# Reading a minibinder interface, round by round

The target is a single-stranded DNA-binding protein from Porphyromonas: MGKTYNKIILIGYVGSDPEIKYYDFTSLRAHFSLATNERGYINKENEKVDPQTDWHSISAFGANAKFVESYVKTGQLLLVEGKLRYKSTPNHKGEISKTPMIVASSIEILGDKSASSQPEKDKEPEETQEPIPWDKMIETLESDVNDLPF

The starting design is a 69-residue helical minibinder: GPPEMEELEALFREYLPKLKAAPPGERKALAARYINELMELYVLYEDSPEADALFLEMQRAFREVVKQQ

Backbone model:
């Protein structure tokens, strides 16, 4: 059979914290959405075309899934390389649809190191015991007063 | 059954005997590798009750082999 090629390369922002599913033998799968943006422009008819965001479904397995579980969070900029696959999904009527899905072969966090890989004081001792903000408690009490008929 | 199930089943039929033939001390690591490979295919059909049940049975079968010393 002749050779074919299937490669996807995306740089985009993580849309939500990854979903993790655990399986036997310490295996896991990670899944998250990745947003890529197309800037807006003015077309030939002098009409404004708004920016567009495309959402991509990313799945990771093995070592990549472990990396995602440990380091990937909402808002991070990632370089994702992988291959395009299609998931068969029945709808409410039992009809089969094919939805695109990217199986990651490589995931790299780009840019800022502050959000998720911060090697901070980590477990700042909870011993400081910051009291609950009263501003929040006061707002609750104001809600109760607002129930009074005037 | 459905062509998607046949591919998954074929890989499972290939992997189970290989796991049984592996030395007992290597079976856990090999099972993890096989589960990862099967999972990449399974996820394409994950919303199918038949595929979900099959993948659970594959994991059960692997657990039984790894348990046998």

The binder's second helix lies across the target's strands, meeting target Arg29, Phe61 and Met101. The loop after it reaches target Lys87 through Pro90, and the third helix sits by target Tyr23, Asp24 and Phe25. All structures here are computed, and each change in binding is a model's judgment of the interface rather than a measurement.

Each round makes several substitutions in the reference, the best design so far, which is the starting design at first. Substituted residues always belong to the binder, and their contact partners to the target.

## Helix 2 and its neighbors

Round 1 combines A31P, Y42K and E46R. Ala31 rests on target Phe25, Tyr42 grazes Tyr23, and the loop's Glu46 forms salt bridges with Lys21, Arg29 and Lys87. Predicted binding is much weaker, and the model finds no reliable pose. Arginine facing three positive side chains could be repelled, and proline could disrupt helix 2.

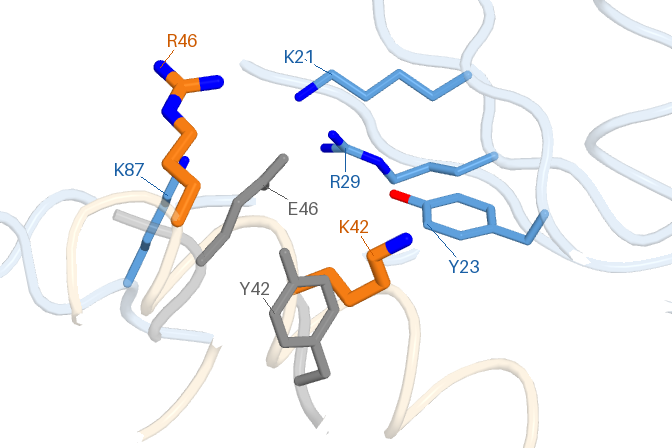
E46R and Y42K near target Lys21, Tyr23, Arg29 and Lys87, with old side chains gray, new ones orange and target residues blue. Dashes in these pictures mark polar contacts in a single prediction; the text counts only contacts that most of the models share.

Round 2 tries V43M, L44F, F62W and V66A. Val43 contacts target Arg29, Phe61 and Met101, while Leu44 meets Arg85, Met101 and the Ser88 backbone. In helix 3, Phe62 and Val66 lean on target Phe25. Computed binding goes down sharply, leaving the placement uncertain. Larger side chains at 43 and 44 may crowd the strands.

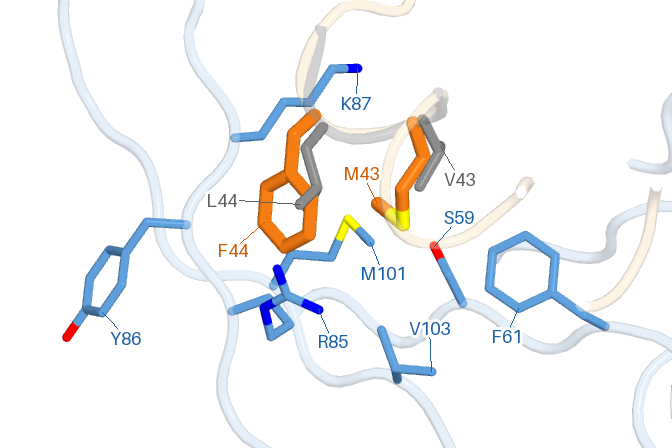
V43M and L44F beside target Phe61, Arg85 and Met101.

Round 3 brings P3E, A32E and Q59K. Pro3 has no lasting contact, Ala32 brushes target Phe25 and Ser27, and Gln59 lies against Tyr23 and Asp24, hydrogen-bonding to the latter's backbone. This is a far poorer predicted binder. Without a dependable pose, the cause remains open.

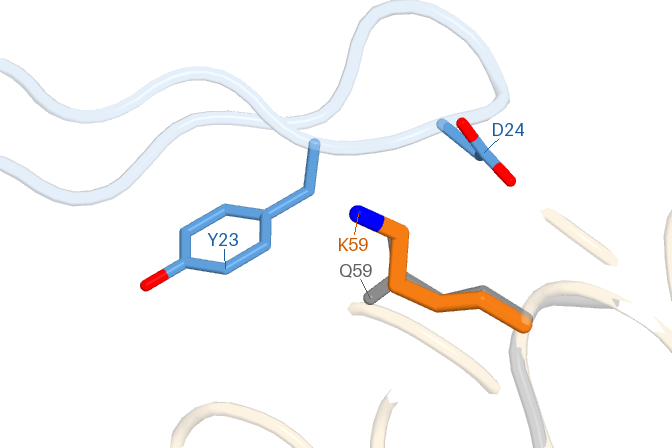
Q59K next to target Tyr23 and Asp24.

Round 4 makes K28R, A32R and E46D. Lys28 and Ala32 only skim the target around Phe25, while Glu46 holds its three salt bridges. Predicted affinity is higher, and this variant becomes the reference. Arg32 now lies on target Phe25 and hydrogen-bonds to its backbone and to Thr26. Asp46 gives up the salt bridges for contact with Lys87 and hydrogen bonds to Thr89 and the Ser88 backbone. Arg28 still makes little contact, but binder Tyr42 settles onto target Tyr23. New hydrogen bonds at two separate places plausibly explain the gain, though their shares cannot be separated.

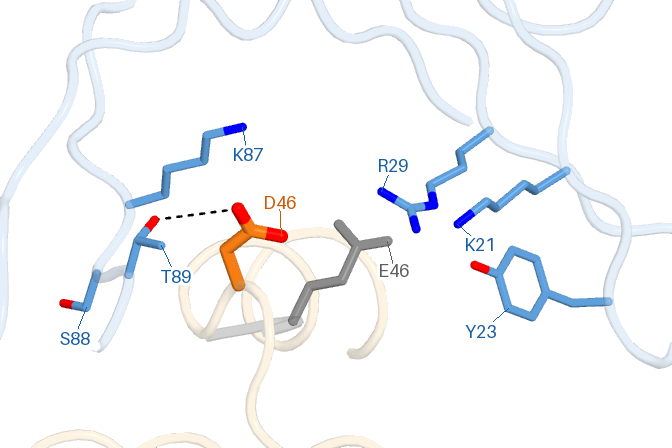
E46D among target Lys21, Arg29, Lys87, Ser88 and Thr89.

## The target's turn at Phe25 and the binder's loop

Round 5 introduces R28M, R32V and N36H along helix 2. Arg28 grazes target Phe25, Arg32 bonds to Phe25 and Thr26, and Asn36 hydrogen-bonds to Ser27. The predicted effect is strongly negative. Met28 and Val32 touch Phe25, and His36 touches Phe61, but the hydrogen bonds from 32 and 36 are gone. Packing apparently fails to compensate.

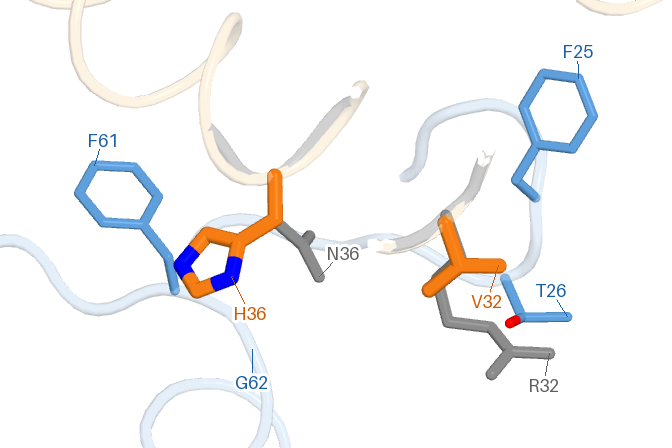
R32V and N36H near target Phe25, Thr26 and Phe61.

Round 6 pairs R32W with the loop substitutions Y45Q, D46T and D47W. Arg32 and Asp46 supply the hydrogen bonds gained earlier, Tyr45 brushes target Ser88, and Asp47 rests on Pro90. Predicted binding is weaker. Trp32 spreads over target Phe25, Ser27 and Gly62, and Trp47 keeps the Pro90 contact, but Gln45 and Thr46 hardly reach the target. Losing hydrogen bonds at both 32 and 46 probably outweighs the added aromatic surface.

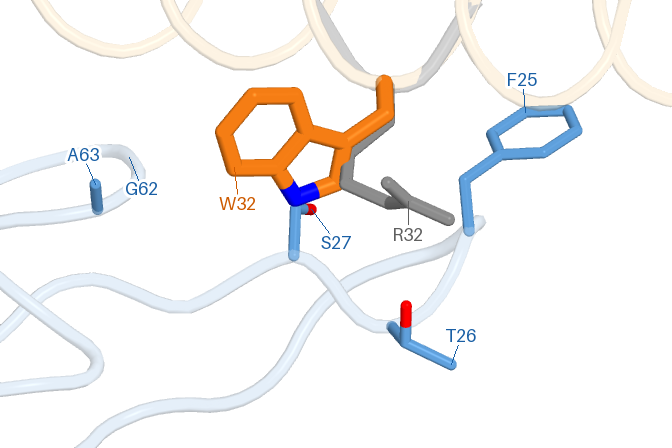
R32W against target Phe25, Thr26, Ser27 and Gly62.

In round 7 the substitutions are N36W, V43Y and D46S. Asn36 bonds to target Ser27, Val43 sits on Arg29, Phe61 and Met101, and Asp46 engages Lys87 through Thr89. Computed binding falls a long way. Trp36 meets target Ser27 and Gly62, Tyr43 extends to Ser59 and Lys87, and Ser46 bonds to Lys87. The binder also moves, and Arg32 loses its bond to the Phe25 backbone. The two large rings may force a poorer seating despite their extra contacts.

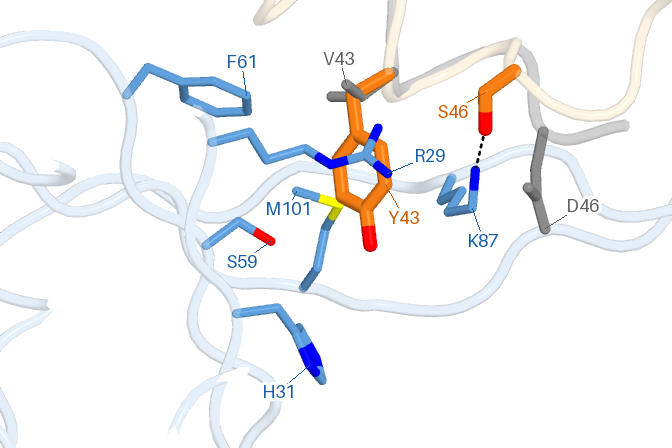
V43Y and D46S with target Arg29, Ser59, Phe61, Lys87 and Met101.

Round 8 tests R32A, I35F, V43I and Q59A. Arg32 and Gln59 hydrogen-bond to the target's turn, Ile35 leans on Phe25, and Val43 covers its usual patch. Predicted affinity is much lower. Phe35 reaches target Asp24 and Phe25, Ile43 keeps Arg29 and Phe61 without Met101, and both alanines make only glancing contact. Stripping polar side chains from both helices at this turn is a likely cost.

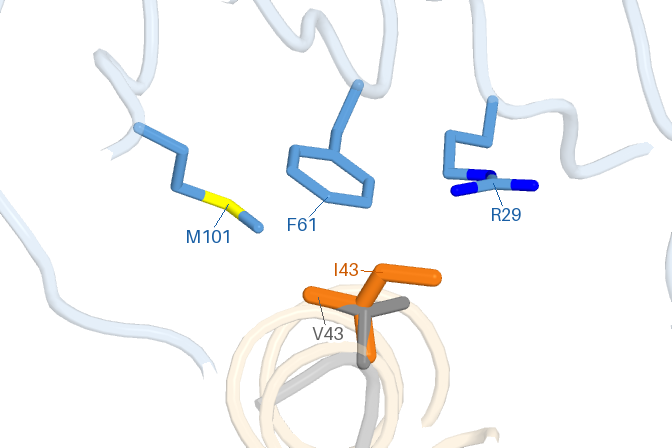
V43I over target Arg29, Phe61 and Met101.

Round 9 applies R32S, E40F, D46M and F62L. Arg32 and Asp46 provide their hydrogen bonds, Glu40 lies on target Phe61, and Phe62 on Phe25. The variant is a much poorer predicted binder, with no trustworthy pose. Changing both hydrogen-bonding residues may again contribute.

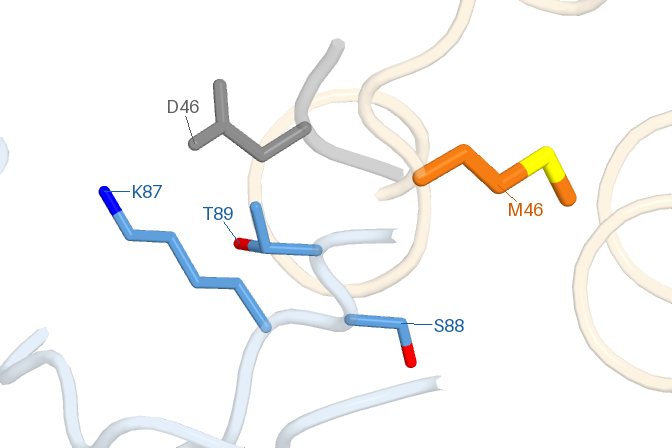
D46M beside target Lys87, Ser88 and Thr89.

## The helices against the target's strands

Round 10 makes P2E, Y42L, V43I and Q59K. Pro2 has no steady partner, Tyr42 rests on target Tyr23, Val43 on Arg29, Phe61 and Met101, and Gln59 on Tyr23 and Asp24. Predicted binding is stronger, making this the new reference.

The binder shifts. Glu2 stays free, Leu42 keeps target Tyr23, and Ile43 adds Val103 to its patch. Lys59 forms a salt bridge with target Asp24 and hydrogen-bonds to Thr26 and Ser27. Binder Glu40 gains a salt bridge with Lys83, while Arg32 loses its hydrogen bonds. Fuller packing and complementary charges probably favor this seating. V43I and Q59K each appeared in an earlier losing variant, so their value likely depends on the surrounding substitutions.

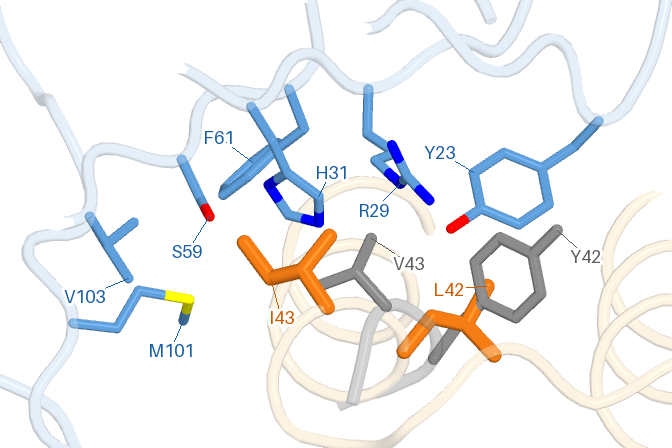
V43I and Y42L against target Tyr23, Arg29, Phe61, Met101 and Val103.

Round 11 tries A31G, E40P and R63I. Ala31 now lacks a steady partner, Glu40 touches target Phe61 and pairs with Lys83 and Arg85, and Arg63 hydrogen-bonds to Asn146. Computed binding goes down. The pose moves, with Ile63 meeting target Trp134, Met137, Ile138 and Leu141, and Gly31 brushing Trp134. Pro40 touches Phe61 and Val103 but cannot form salt bridges, and binder Leu44 loses its backbone bond to Ser88. The new hydrophobic patch seems not to repay these losses.

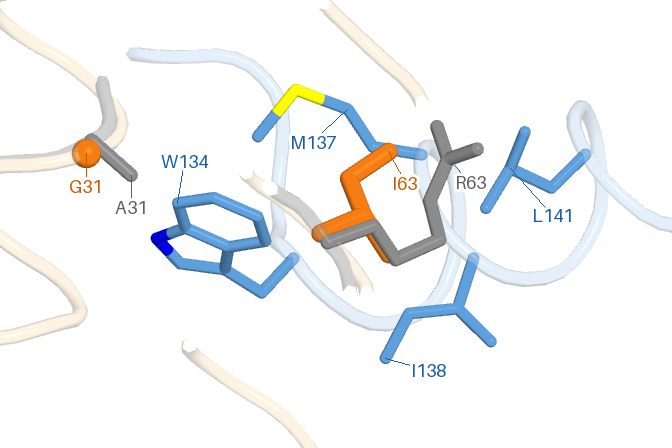
R63I and A31G near target Trp134, Met137, Ile138 and Leu141.

Round 12 combines N36W, I43Q and D52Q. Asn36 touches target Phe61, Ile43 fills the central patch, and Asp52 in helix 3 pairs with Lys21 and contacts Tyr23. The predicted effect is large and negative, and no convincing pose emerges. Glutamine probably suits the largely nonpolar patch poorly, and at 52 it removes a complementary charge.

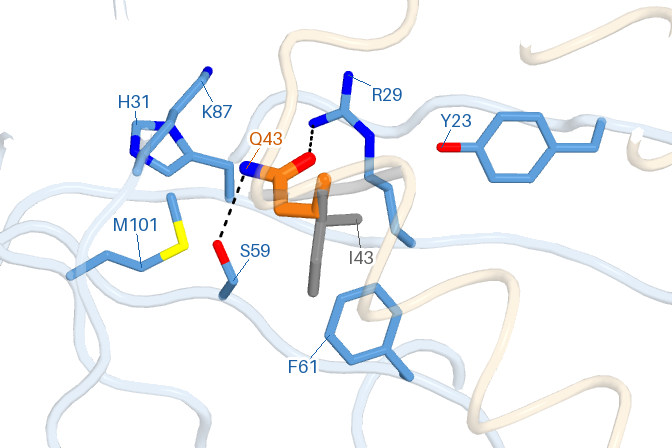
I43Q facing target Arg29, Phe61 and Met101.

Round 13 introduces I35L, E40K, D52Q and L56M. Ile35 skims target Phe150, Glu40 pairs with Lys83 and Arg85, Asp52 with Lys21, and Leu56 lies on Tyr23 and Asp24. Predicted affinity drops steeply, and the model cannot place the binder reliably. Removing two acids and putting lysine opposite positive residues is a plausible cause.

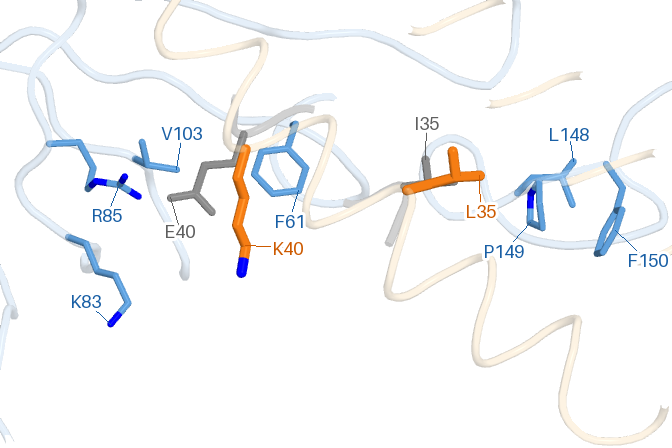
E40K and I35L near target Phe61, Lys83, Arg85 and Phe150.

## The center and edges of the interface

Round 14 brings R28I, L44A, D47E and L56A. Arg28 grazes target Asp147 and Leu148, and Asp47 now forms salt bridges with Lys21 and Arg29. Leu44 contacts Arg85, Met101 and Ser88, and Leu56 covers Tyr23 and Asp24. Predicted binding is far weaker, with the pose unresolved. Since D47E preserves charge, trimming both leucines is the more obvious suspect.

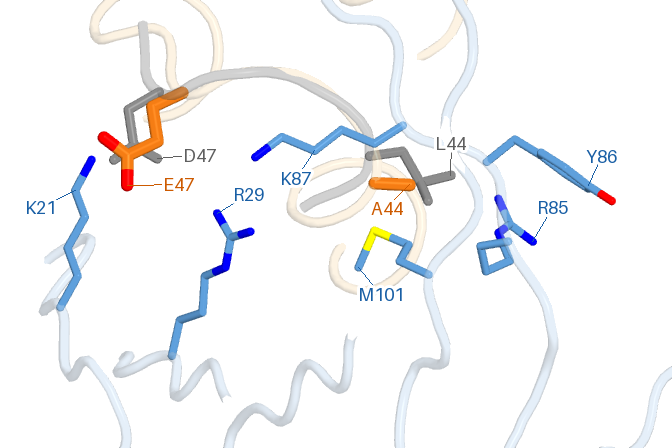
L44A and D47E with target Lys21, Arg29, Arg85 and Met101.

Round 15 makes R32M, I35K and M39Y. Arg32 and Ile35 lightly touch target Phe150, while Met39 nestles among Tyr23, Ser27, Leu28 and Phe61. The result is a poorer predicted binder. Met32 reaches target Asp147 and Lys35 lies on Phe150, but Tyr39 misses Leu28, and binder Phe55 loses Ser27. A rigid ring may fit here less well than flexible methionine.

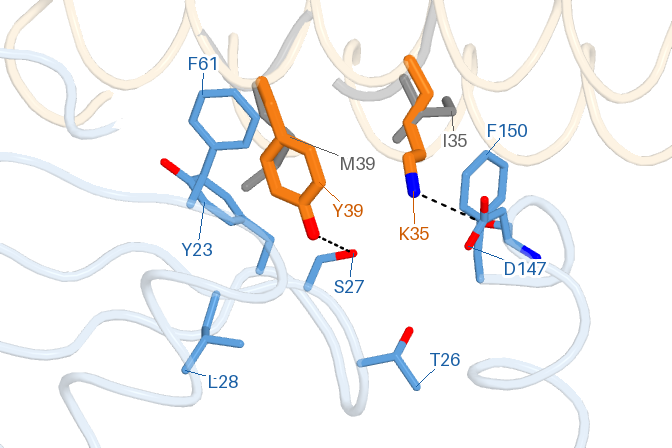
M39Y and I35K near target Tyr23, Ser27, Leu28, Phe61 and Phe150.

Round 16 tests R28Y, E40Y, L42I and F55S. Arg28 skims the target's tail, Glu40 holds Lys83 and Arg85, Leu42 touches Tyr23, and Phe55 covers Tyr23 and Ser27. Computed binding goes down heavily, without a credible pose. Losing both the acid at 40 and the ring at 55 could account for this.

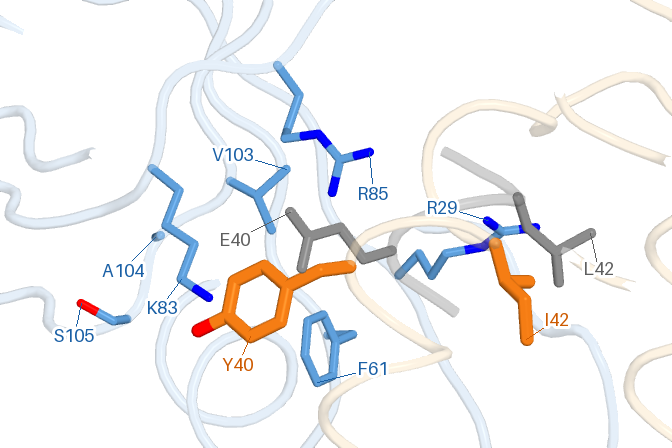
E40Y and L42I near target Arg29, Phe61, Lys83 and Arg85.

## What the target wants

The best design overall comes from round 10: GEPEMEELEALFREYLPKLKAAPPGERRALARRYINELMELLILYDDSPEADALFLEMKRAFREVVKQQ

It carries P2E, K28R, A32R, Y42L, V43I, E46D and Q59K. Its predicted binding is stronger than the starting design's, and its interface is modelled with confidence.

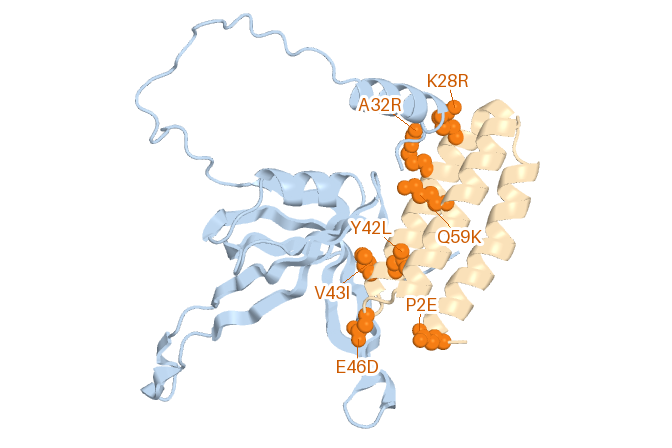
The whole final complex, with the target pale blue, the binder pale orange and side chains that differ from the start as orange spheres.

No substitution is tested alone, so the lessons are inferences from combinations. The predictions favor a center of medium-sized hydrophobic side chains, with binder Met39, Ile43 and Leu44 covering target Phe61, Met101 and Val103. Binder Leu42, Phe55 and Leu56 gather around target Tyr23.

At the rim they favor matching charges. Binder Glu40 faces target Lys83 and Arg85, Asp46 faces Lys87 and bonds to Thr89, and Asp47 and Asp52 answer Lys21, with Asp47 also reaching Arg29. Binder Lys59 supplies the positive partner for target Asp24, and Arg63 hydrogen-bonds to Asn146.

The predictions argue against aromatic rings at binder positions 36, 39, 43 and 44, against removing or reversing the rim's negative charges, and against shrinking the side chains at 44, 55 and 56. Extra packing is generally not favored when it costs hydrogen bonds or salt bridges.